The starting design is a 63-residue minibinder against a DUF473 domain-containing protein from Archaeoglobi. Its first helix lies across a pair of target strands, its third strand pairs with the edge of the target's sheet, and a long, acidic loop spreads over the neighbouring surface. All structures and binding outcomes described here are computed, not measured.

Target sequence: MKCLVLTGISRNVIEELMRRNIRTIELRSAHNVATALKAEPGDCVFLTPARINDLGRGVSGLVAEVRGKEVMSQSLFYQSPSYIEESELTVVRLMLKPKSLGRLVQVKRGAFLETIEGDVVEMSYFDAR

Starting binder sequence: QRWRRILRLADFLRRFLEENDRGIYDDRDDDYPADRFYLYVTPEGEIYLIVRGRLFRIRLRPQ

Backbone model:
């Protein structure tokens, strides 16, 4: 199945999602923000603690469904004697519902900002502990 | 000259992040060296900077 891939996700966050029915995560890293901007409710995401440079076939992670998205932007102003520069910092919050454990089969990186997609094979969903 | 504006802005954003972007996050990707930035320009002329792993969209106004 095709998923948007989110990297560097804290192991504690992944574990909490596995125990809960739904949780919101806040994405701040540039690659994850760029990837998450493409997400829509109903899409599947693959969450892994693996860093972007460690992605590849066989990487394990959590498959979750996007239940909501909030894009938050903050404007920053750099002032000089002759001009003002505006910068916009973007953060994305995704409300996620966990589905299953999975492994990456293939990774596809976008040309712009290295947005990340992957082909994922689903495995067993949450072992109760 | 335009490059100098970008360098000053990148340095300002780096300092902002050093002062304000602390703590533990839900995601963390440390592949971005702290002393570097990355520049992307779209075909439409939009400018993006990645500074300390954070994504900024910027607009440079003509003088």
């Amino acid at each position: 199945m095709k998923c948007l891939v989110l990297t560097g996700i804290s192991r504690n966050v992944i574990e909490e999602l596995m125990r809960r029915n739904i949780r919101t995560i806040e994405l701040r890293s540039a690659h994850n923000v760029a990837t998450a901007l493409k997400a829509e409710p109903g899409d599947c995401v693959f969450l892994t603690p693996a860093r972007i440079n460690d992605l590849g076939r066989g990487v394990s992670g959590l498959v979750a469904e996007v239940r909501g998205k909030e894009v938050m932007s903050q404007s920053l102003f750099y002032q000089s004697p002759s001009y003002i520069e505006e910068s916009e910092l973007t953060v994305v919050r995704l409300m996620l519902k966990p589905k299953s454990l999975g492994r990456l089969v293939q990774v596809k990186r976008g040309a712009f900002l290295e947005t990340i997609e992957g082909d994922v094979v689903e495995m067993s969903y949450f072992d109760a502990r | 000259q335009r490059w100098r504006r970008i360098l000053r802005l990148a340095d300002f954003l780096r300092r902002f992040l050093e002062e304000n972007d602390r703590g533990i996050y839900d995601d963390r990707d440390d592949d971005y060296p702290a002393d570097r930035f990355y520049l992307y320009v779209t075909p439409e002329g939009e400018i993006y900077l990645i500074v300390r792993g954070r994504l900024f969209r910027i607009r440079l106004r003509p003088q």

On the binder's helix, Leu9, Phe12 and Phe16 cover target Leu76, Phe77 and Tyr78. Binder Leu55, Arg57 and Arg59 form backbone hydrogen bonds with target Thr90, Glu88 and Glu86, while the binder loop runs past target Ser10, Arg28 and Arg51. Each step mutates the baseline, meaning the best design so far, and is compared with it. Residues belong to the binder unless marked as the target's.

The first step combines p.Asp27Trp and p.Tyr40Ile, and predicted affinity decreases. Asp27 hydrogen-bonds to target Arg28, Ser29 and Asn32, whereas tryptophan only grazes the surface, and neighbouring Asp26 loses its backbone bond to target Ser10. Ile40, in the first strand, keeps target Leu113 and adds target Phe112. The disrupted loop is the likelier cause, though neither mutation is tested alone. Both are dropped.

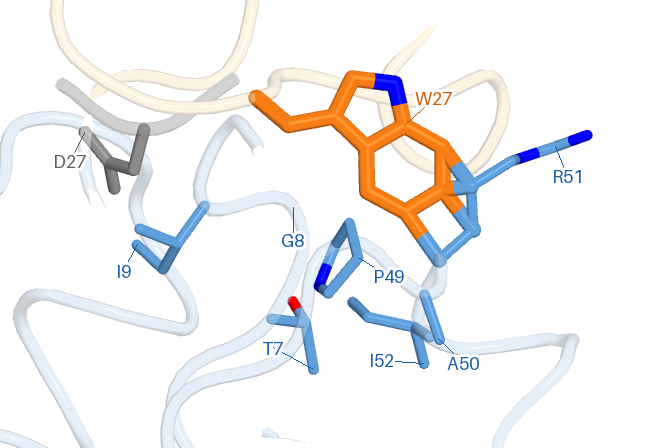
Binder p.Asp27Trp, with the old side chain in gray, the new in orange, and target residues including Gly8, Ile9 and Arg51 in blue. Each close-up shows one of several predicted models, with close polar atoms joined by dashes; the text goes by what most predictions agree on, which may be fewer bonds.

With p.Phe16Trp and p.Asp26Ala, the design is expected to be a stronger binder. The larger helix ring extends from target Leu76 to target Gln74 and Leu89. In the loop, alanine gives up a salt bridge to target Arg23 but stays against target Val13 and Ile25, bonding through its backbone to target Ser10 and Glu26. Wider coverage by tryptophan, or removal of a charge beside nonpolar residues, could explain the gain. Both mutations enter the baseline.

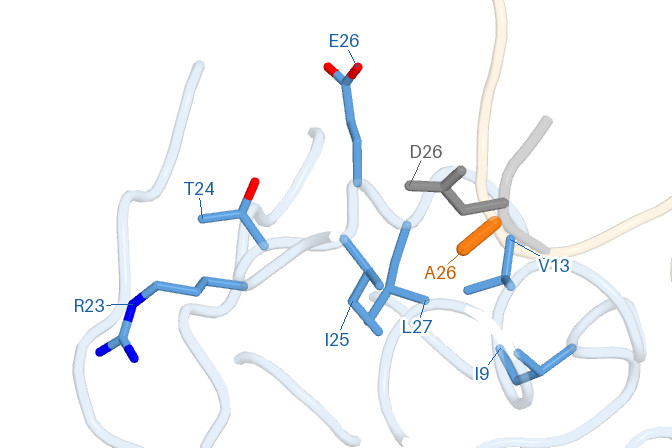
Binder p.Asp26Ala among target Val13, Arg23, Ile25 and Glu26.

Next, p.Ile50Val leaves predicted affinity about the same. Either side chain reaches target Ala30 from the second strand, so isoleucine's extra carbon appears dispensable, although Tyr32 loses contact with that alanine. The baseline keeps Ile50.

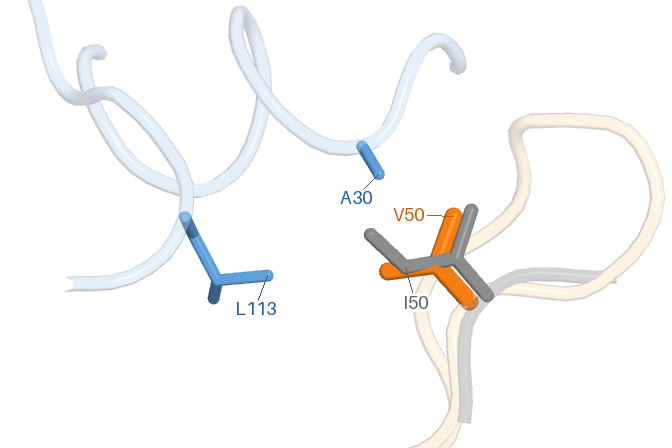
Binder p.Ile50Val beside target Ala30 and Leu113.

Pairing p.Arg8Glu with p.Tyr25Leu gives what is expected to be a weaker binder. Glu8 retains the helix's contacts with target Tyr78 and Tyr83, adding a hydrogen bond to the former, and Leu25 still meets target Arg28. However, Ala26 loses target Val13 and its backbone bond to target Glu26, suggesting that the loop sits less well. Neither mutation is kept.

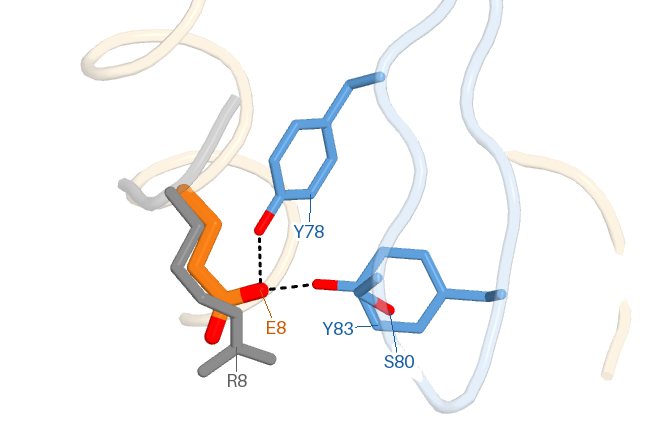
Binder p.Arg8Glu near target Tyr78, Ser80 and Tyr83.

After p.Asp31Glu and p.Gln63Tyr, predicted affinity is essentially unchanged. The longer glutamate preserves the loop's hold on target Ile52 and also reaches target Thr7, His31 and Arg51. At the binder's tail, tyrosine loses glutamine's faint contact with target Ser82 and Tyr83. Extra contacts need not mean a better design, and the baseline stands.

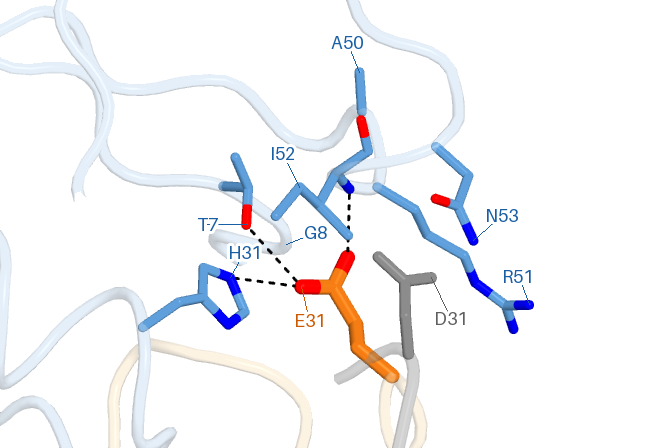
Binder p.Asp31Glu with target Thr7, His31, Arg51 and Ile52.

The mutations p.Asp30His and p.Tyr48Trp together decrease predicted affinity. His30 rests against target Arg51, where aspartate has no lasting partner, and the second-strand ring at position 48 moves from target Phe112 to target Leu113. That shift, or the loss of negative charge near an arginine, may be costly. The pair is set aside.

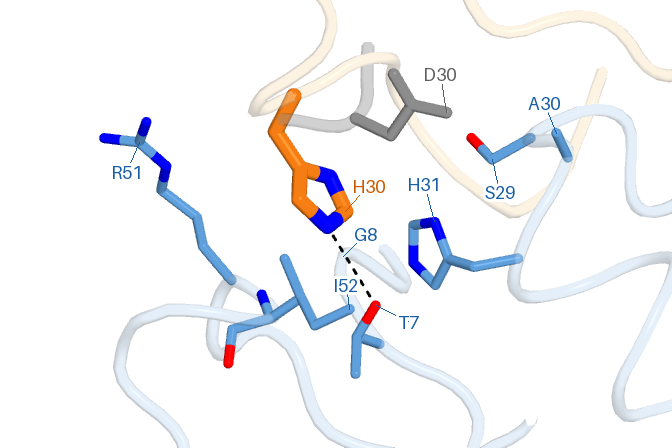
Binder p.Asp30His near target Ser29, His31 and Arg51.

A design carrying p.Arg5Phe and p.Tyr25Asp is expected to be a much weaker binder. Phe5 contacts target Tyr78, Ser80 and Glu85 but cannot reproduce arginine's salt bridge to that glutamate. Asp25 gains a salt bridge to target Arg28, yet Phe12 loses target Phe77 and Arg57 loses its charge pairing with target Glu88. These losses plausibly outweigh the new bridge, and the baseline is retained.

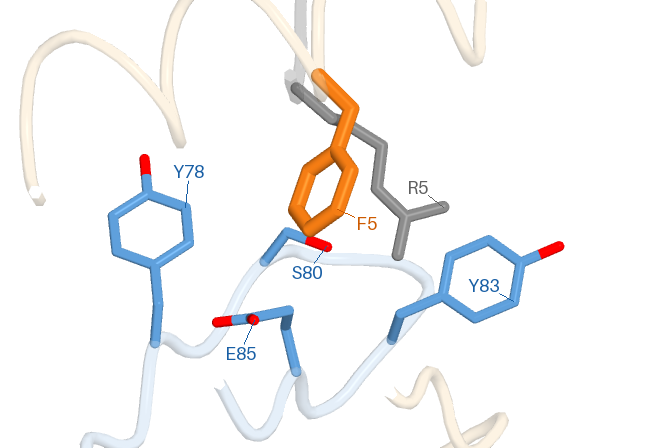
Binder p.Arg5Phe with target Tyr78, Ser80, Tyr83 and Glu85.

When p.Arg5Phe is combined with the reversion p.Trp16Phe, predicted affinity decreases. Phe16 holds target Leu76 but no longer reaches target Gln74 or Leu89. The salt bridges to target Glu85 and from Arg57 to target Glu88 disappear again, as does Phe12's contact with target Phe77. This recurrence suggests that Arg5 helps seat the binder, without isolating its effect. Arg5 and Trp16 stay.

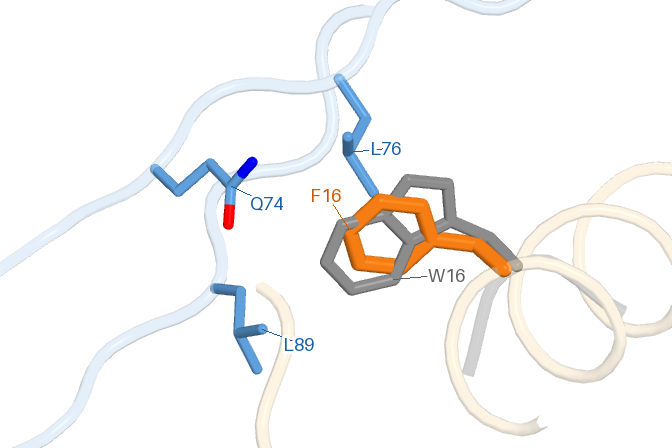
Binder p.Trp16Phe facing target Gln74, Leu76 and Leu89.

On its own, p.Phe12Trp increases predicted affinity. Phenylalanine lies against target Phe77 and Tyr78, while tryptophan spans target Leu76 and Tyr78. Elsewhere, Phe56 gains target Ser87 and Arg8 leaves target Tyr78. A side chain with longer reach may fit this face of the sheet better. Trp12 is carried forward.

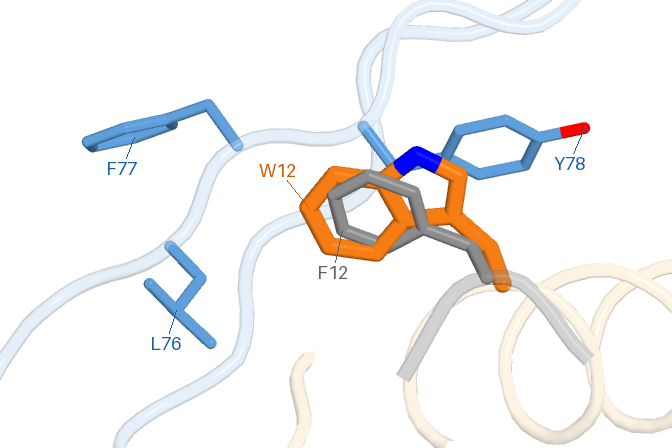
Binder p.Phe12Trp over target Leu76, Phe77 and Tyr78.

Introducing p.Leu55Met and p.Leu60His makes little difference to predicted affinity. In the third strand, methionine keeps target Ala30 and Leu113 and adds target Val33, but the backbone bond to target Thr90 is lost. Position 60 only brushes target Glu85 with either residue. Gains and losses may cancel, and the baseline keeps both leucines.

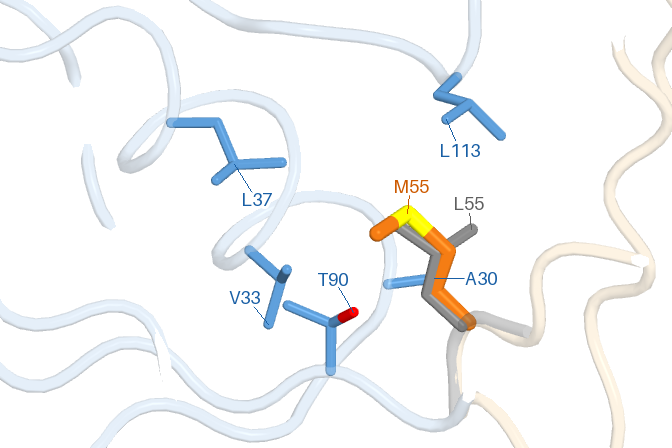
Binder p.Leu55Met among target Ala30, Val33, Thr90 and Leu113.

The adjacent loop mutations p.Arg28Asp and p.Asp29Ile yield what is expected to be a stronger binder. Asp28 preserves the backbone bond to target Gly8 and now nestles against it. Ile29 lies along target Arg28 and Ser29, where aspartate only skims the serine, and Asp27 gains hydrogen bonds to those same residues. A better-seated loop seems to outweigh the lost salt bridge between Asp21 and target Arg28. Both mutations join the baseline, with their separate shares unknown.

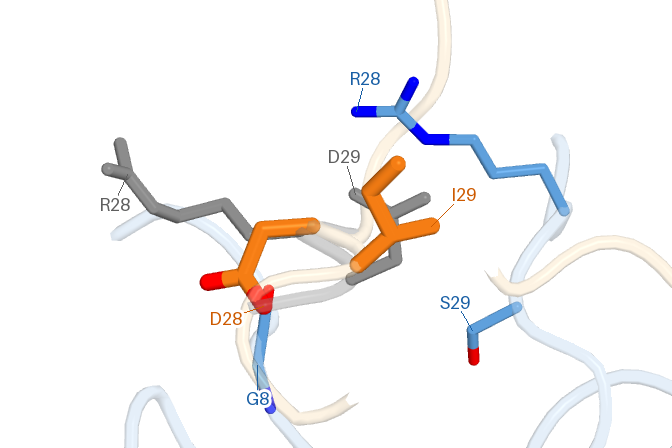
Binder p.Arg28Asp and p.Asp29Ile beside target Gly8, Arg28 and Ser29.

With p.Leu17His, predicted affinity decreases. This helix leucine makes only glancing contact with target Leu89, and histidine has no stable target partner. So small a change hardly explains the result, though a polar ring might disturb the binder's own packing. Leu17 remains.

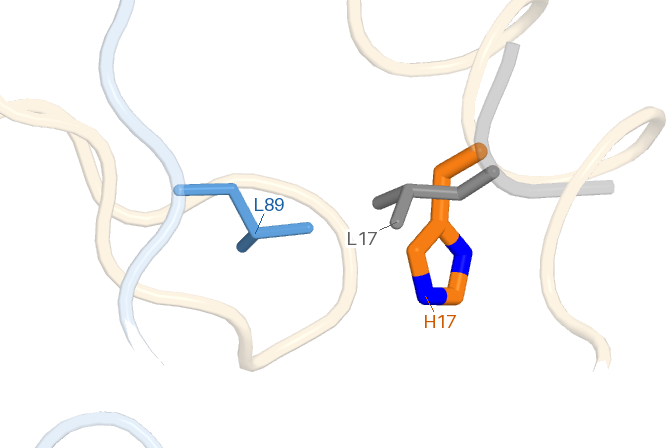
Binder p.Leu17His near target Leu89.

Combining p.Tyr25Trp and p.Tyr48His sharply decreases predicted affinity. Trp25 touches target Glu26, Arg28 and Val91, just as tyrosine does in this baseline. His48, however, loses target Phe112, as does Thr42, while Leu55 leaves target Leu113 and Arg59 loses its backbone bond to target Glu86. The smaller, more polar histidine may cover this hydrophobic patch poorly, though Trp25 could contribute. Both are discarded.

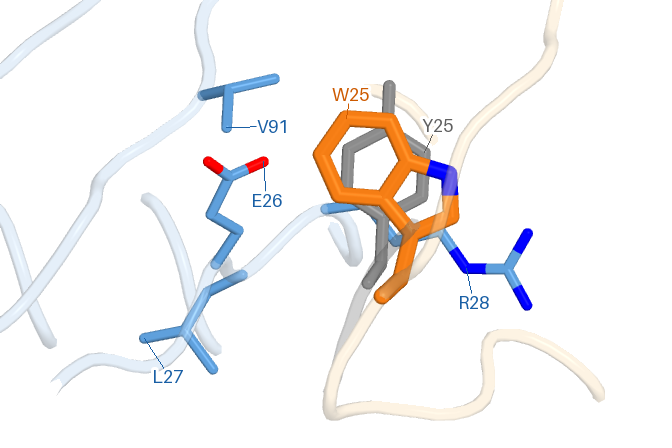
Binder p.Tyr25Trp against target Glu26, Arg28 and Val91.

The variant with p.Tyr32Arg and p.Arg61Lys is expected to be a far weaker binder. Tyr32 both leans on and hydrogen-bonds to target His31, and arginine trades this for a salt bridge to target Glu114. Lys61 fails to keep the salt bridge to target Glu86 despite its matching charge, and Asp31 lets go of target Ile52. Either mutation may remove a useful anchor, and neither is adopted.

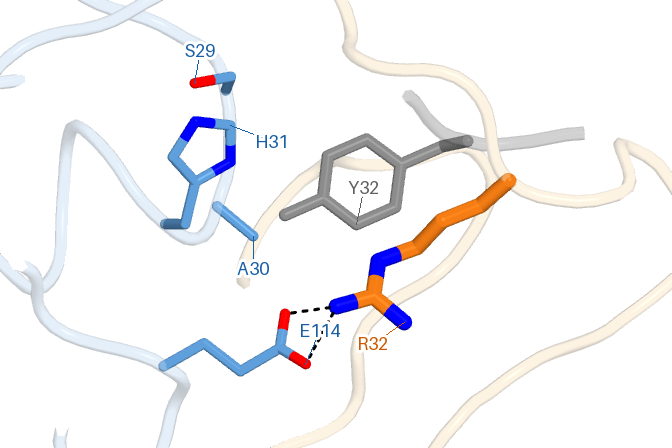
Binder p.Tyr32Arg with target Ala30, His31 and Glu114.

Following p.Ala26Met and p.Asp31Phe, predicted affinity decreases greatly. Methionine still meets target Val13 and Ile25 but loses target Ile9 and the backbone bond to target Glu26, while Tyr25 withdraws from target Glu26 and Val91. Phe31 touches target Ile52 without aspartate's hydrogen bond to it or its salt bridge to target Arg51. Crowding and lost polar contacts are both plausible causes. The baseline is unchanged.

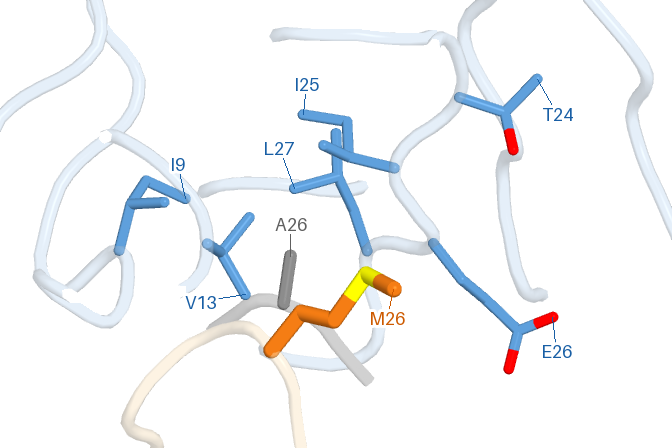
Binder p.Ala26Met among target Ile9, Val13, Ile25 and Glu26.

The single mutation p.Ile50Leu is expected to make a weaker binder. Contact with target Ala30 persists, but hydrogen bonds from Tyr32 and Leu55 to the backbone of target His31 and Thr90 disappear. Since valine is tolerated here, the position may prefer a beta-branched side chain, a shape that generally suits strands. Ile50 is retained.

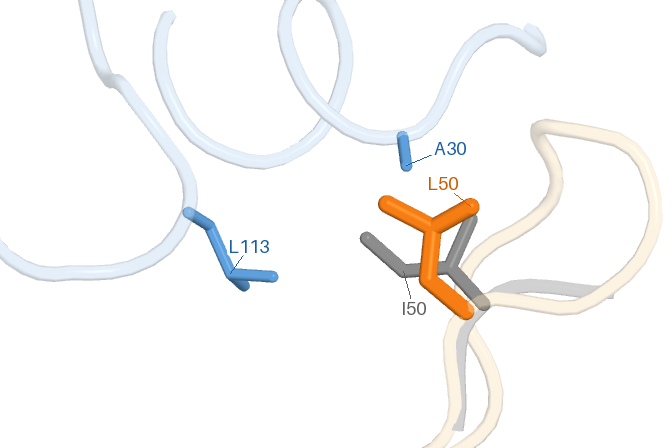
Binder p.Ile50Leu beside target Ala30 and Leu113.

With p.Trp12Arg, the design is expected to bind about as well as the baseline. Arginine keeps target Tyr78, gives up target Leu76 and Phe77, and takes over Arg5's salt bridge to target Glu85. A long, charged side chain apparently offers another way to occupy this site. Trp12 stays in the baseline.

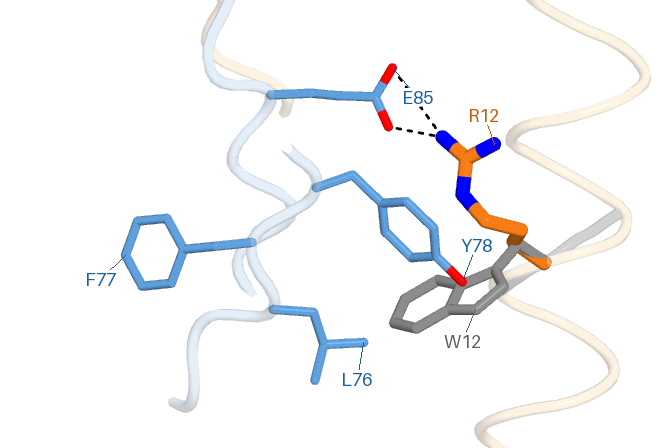
Binder p.Trp12Arg with target Leu76, Phe77, Tyr78 and Glu85.

Together, p.Ala26Ile and p.Leu55Met cause a large decrease in predicted affinity. Like methionine at position 26, isoleucine loses target Ile9 and the backbone bond to target Glu26, and Tyr25 again leaves target Glu26 and Val91. Met55 loses the backbone bond to target Thr90, but that is tolerated in its earlier pairing, so bulk at position 26 is the likelier problem. Neither mutation is carried forward.

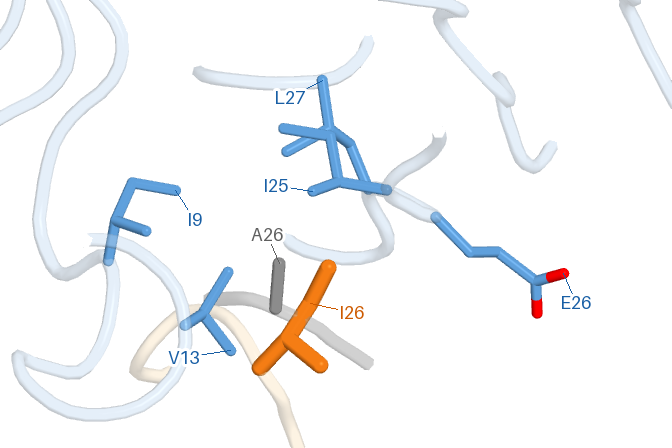
Binder p.Ala26Ile among target Ile9, Val13, Ile25 and Glu26.

Tested alone, p.Tyr48Trp decreases predicted affinity. Both rings rest against target Phe112, so the contacts do not explain the difference. The baseline keeps Tyr48.

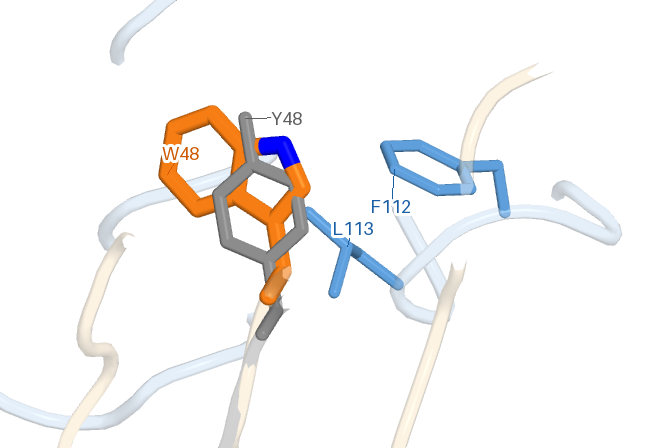
Binder p.Tyr48Trp next to target Phe112 and Leu113.

The best design overall carries p.Phe12Trp, p.Phe16Trp, p.Asp26Ala, p.Arg28Asp and p.Asp29Ile. It is expected to be a much stronger binder than the starting design, and its interface is predicted with confidence.

Final binder sequence: QRWRRILRLADWLRRWLEENDRGIYADDIDDYPADRFYLYVTPEGEIYLIVRGRLFRIRLRPQ

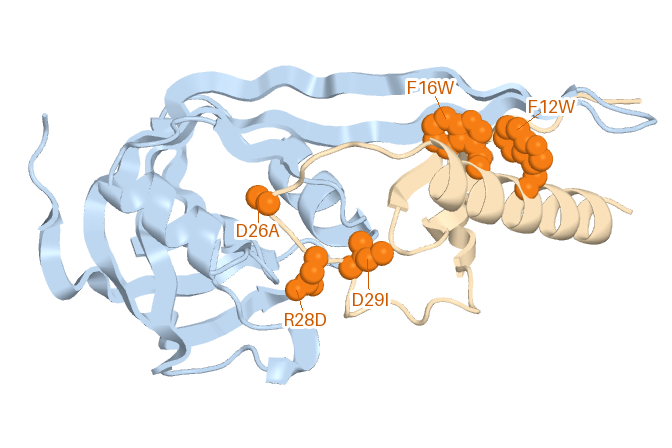
The whole final complex, with the target in pale blue, the binder in pale orange, and side chains that differ from the start as orange spheres.

Against this target, the predictions favor a helix with long side chains over target Leu76 to Tyr78: tryptophan or arginine at binder position 12, and probably tryptophan at 16. They also favor keeping Arg5 opposite target Glu85 and leucine at 17. The strand from Leu55 to Arg59 supplies backbone pairing, flanked by Arg61's salt bridge to target Glu86. Nearby, position 50 does best with isoleucine or valine, and position 48 with tyrosine against target Phe112.

In the loop, where the evidence comes from paired mutations, the predictions favor Tyr25 along target Arg28, a small Ala26 that lets the backbones meet, and Asp27 as a hydrogen-bonding anchor, followed by Asp28 and Ile29. An acidic residue at 31 suits target Arg51 and Ile52, and Tyr32 suits target His31. The modelled results argue against bulk at 26 or 27, phenylalanine at 5 or 31, histidine at 17, leucine at 50, and tryptophan or histidine at 48. They also give little reason to trade established contacts for a new salt bridge.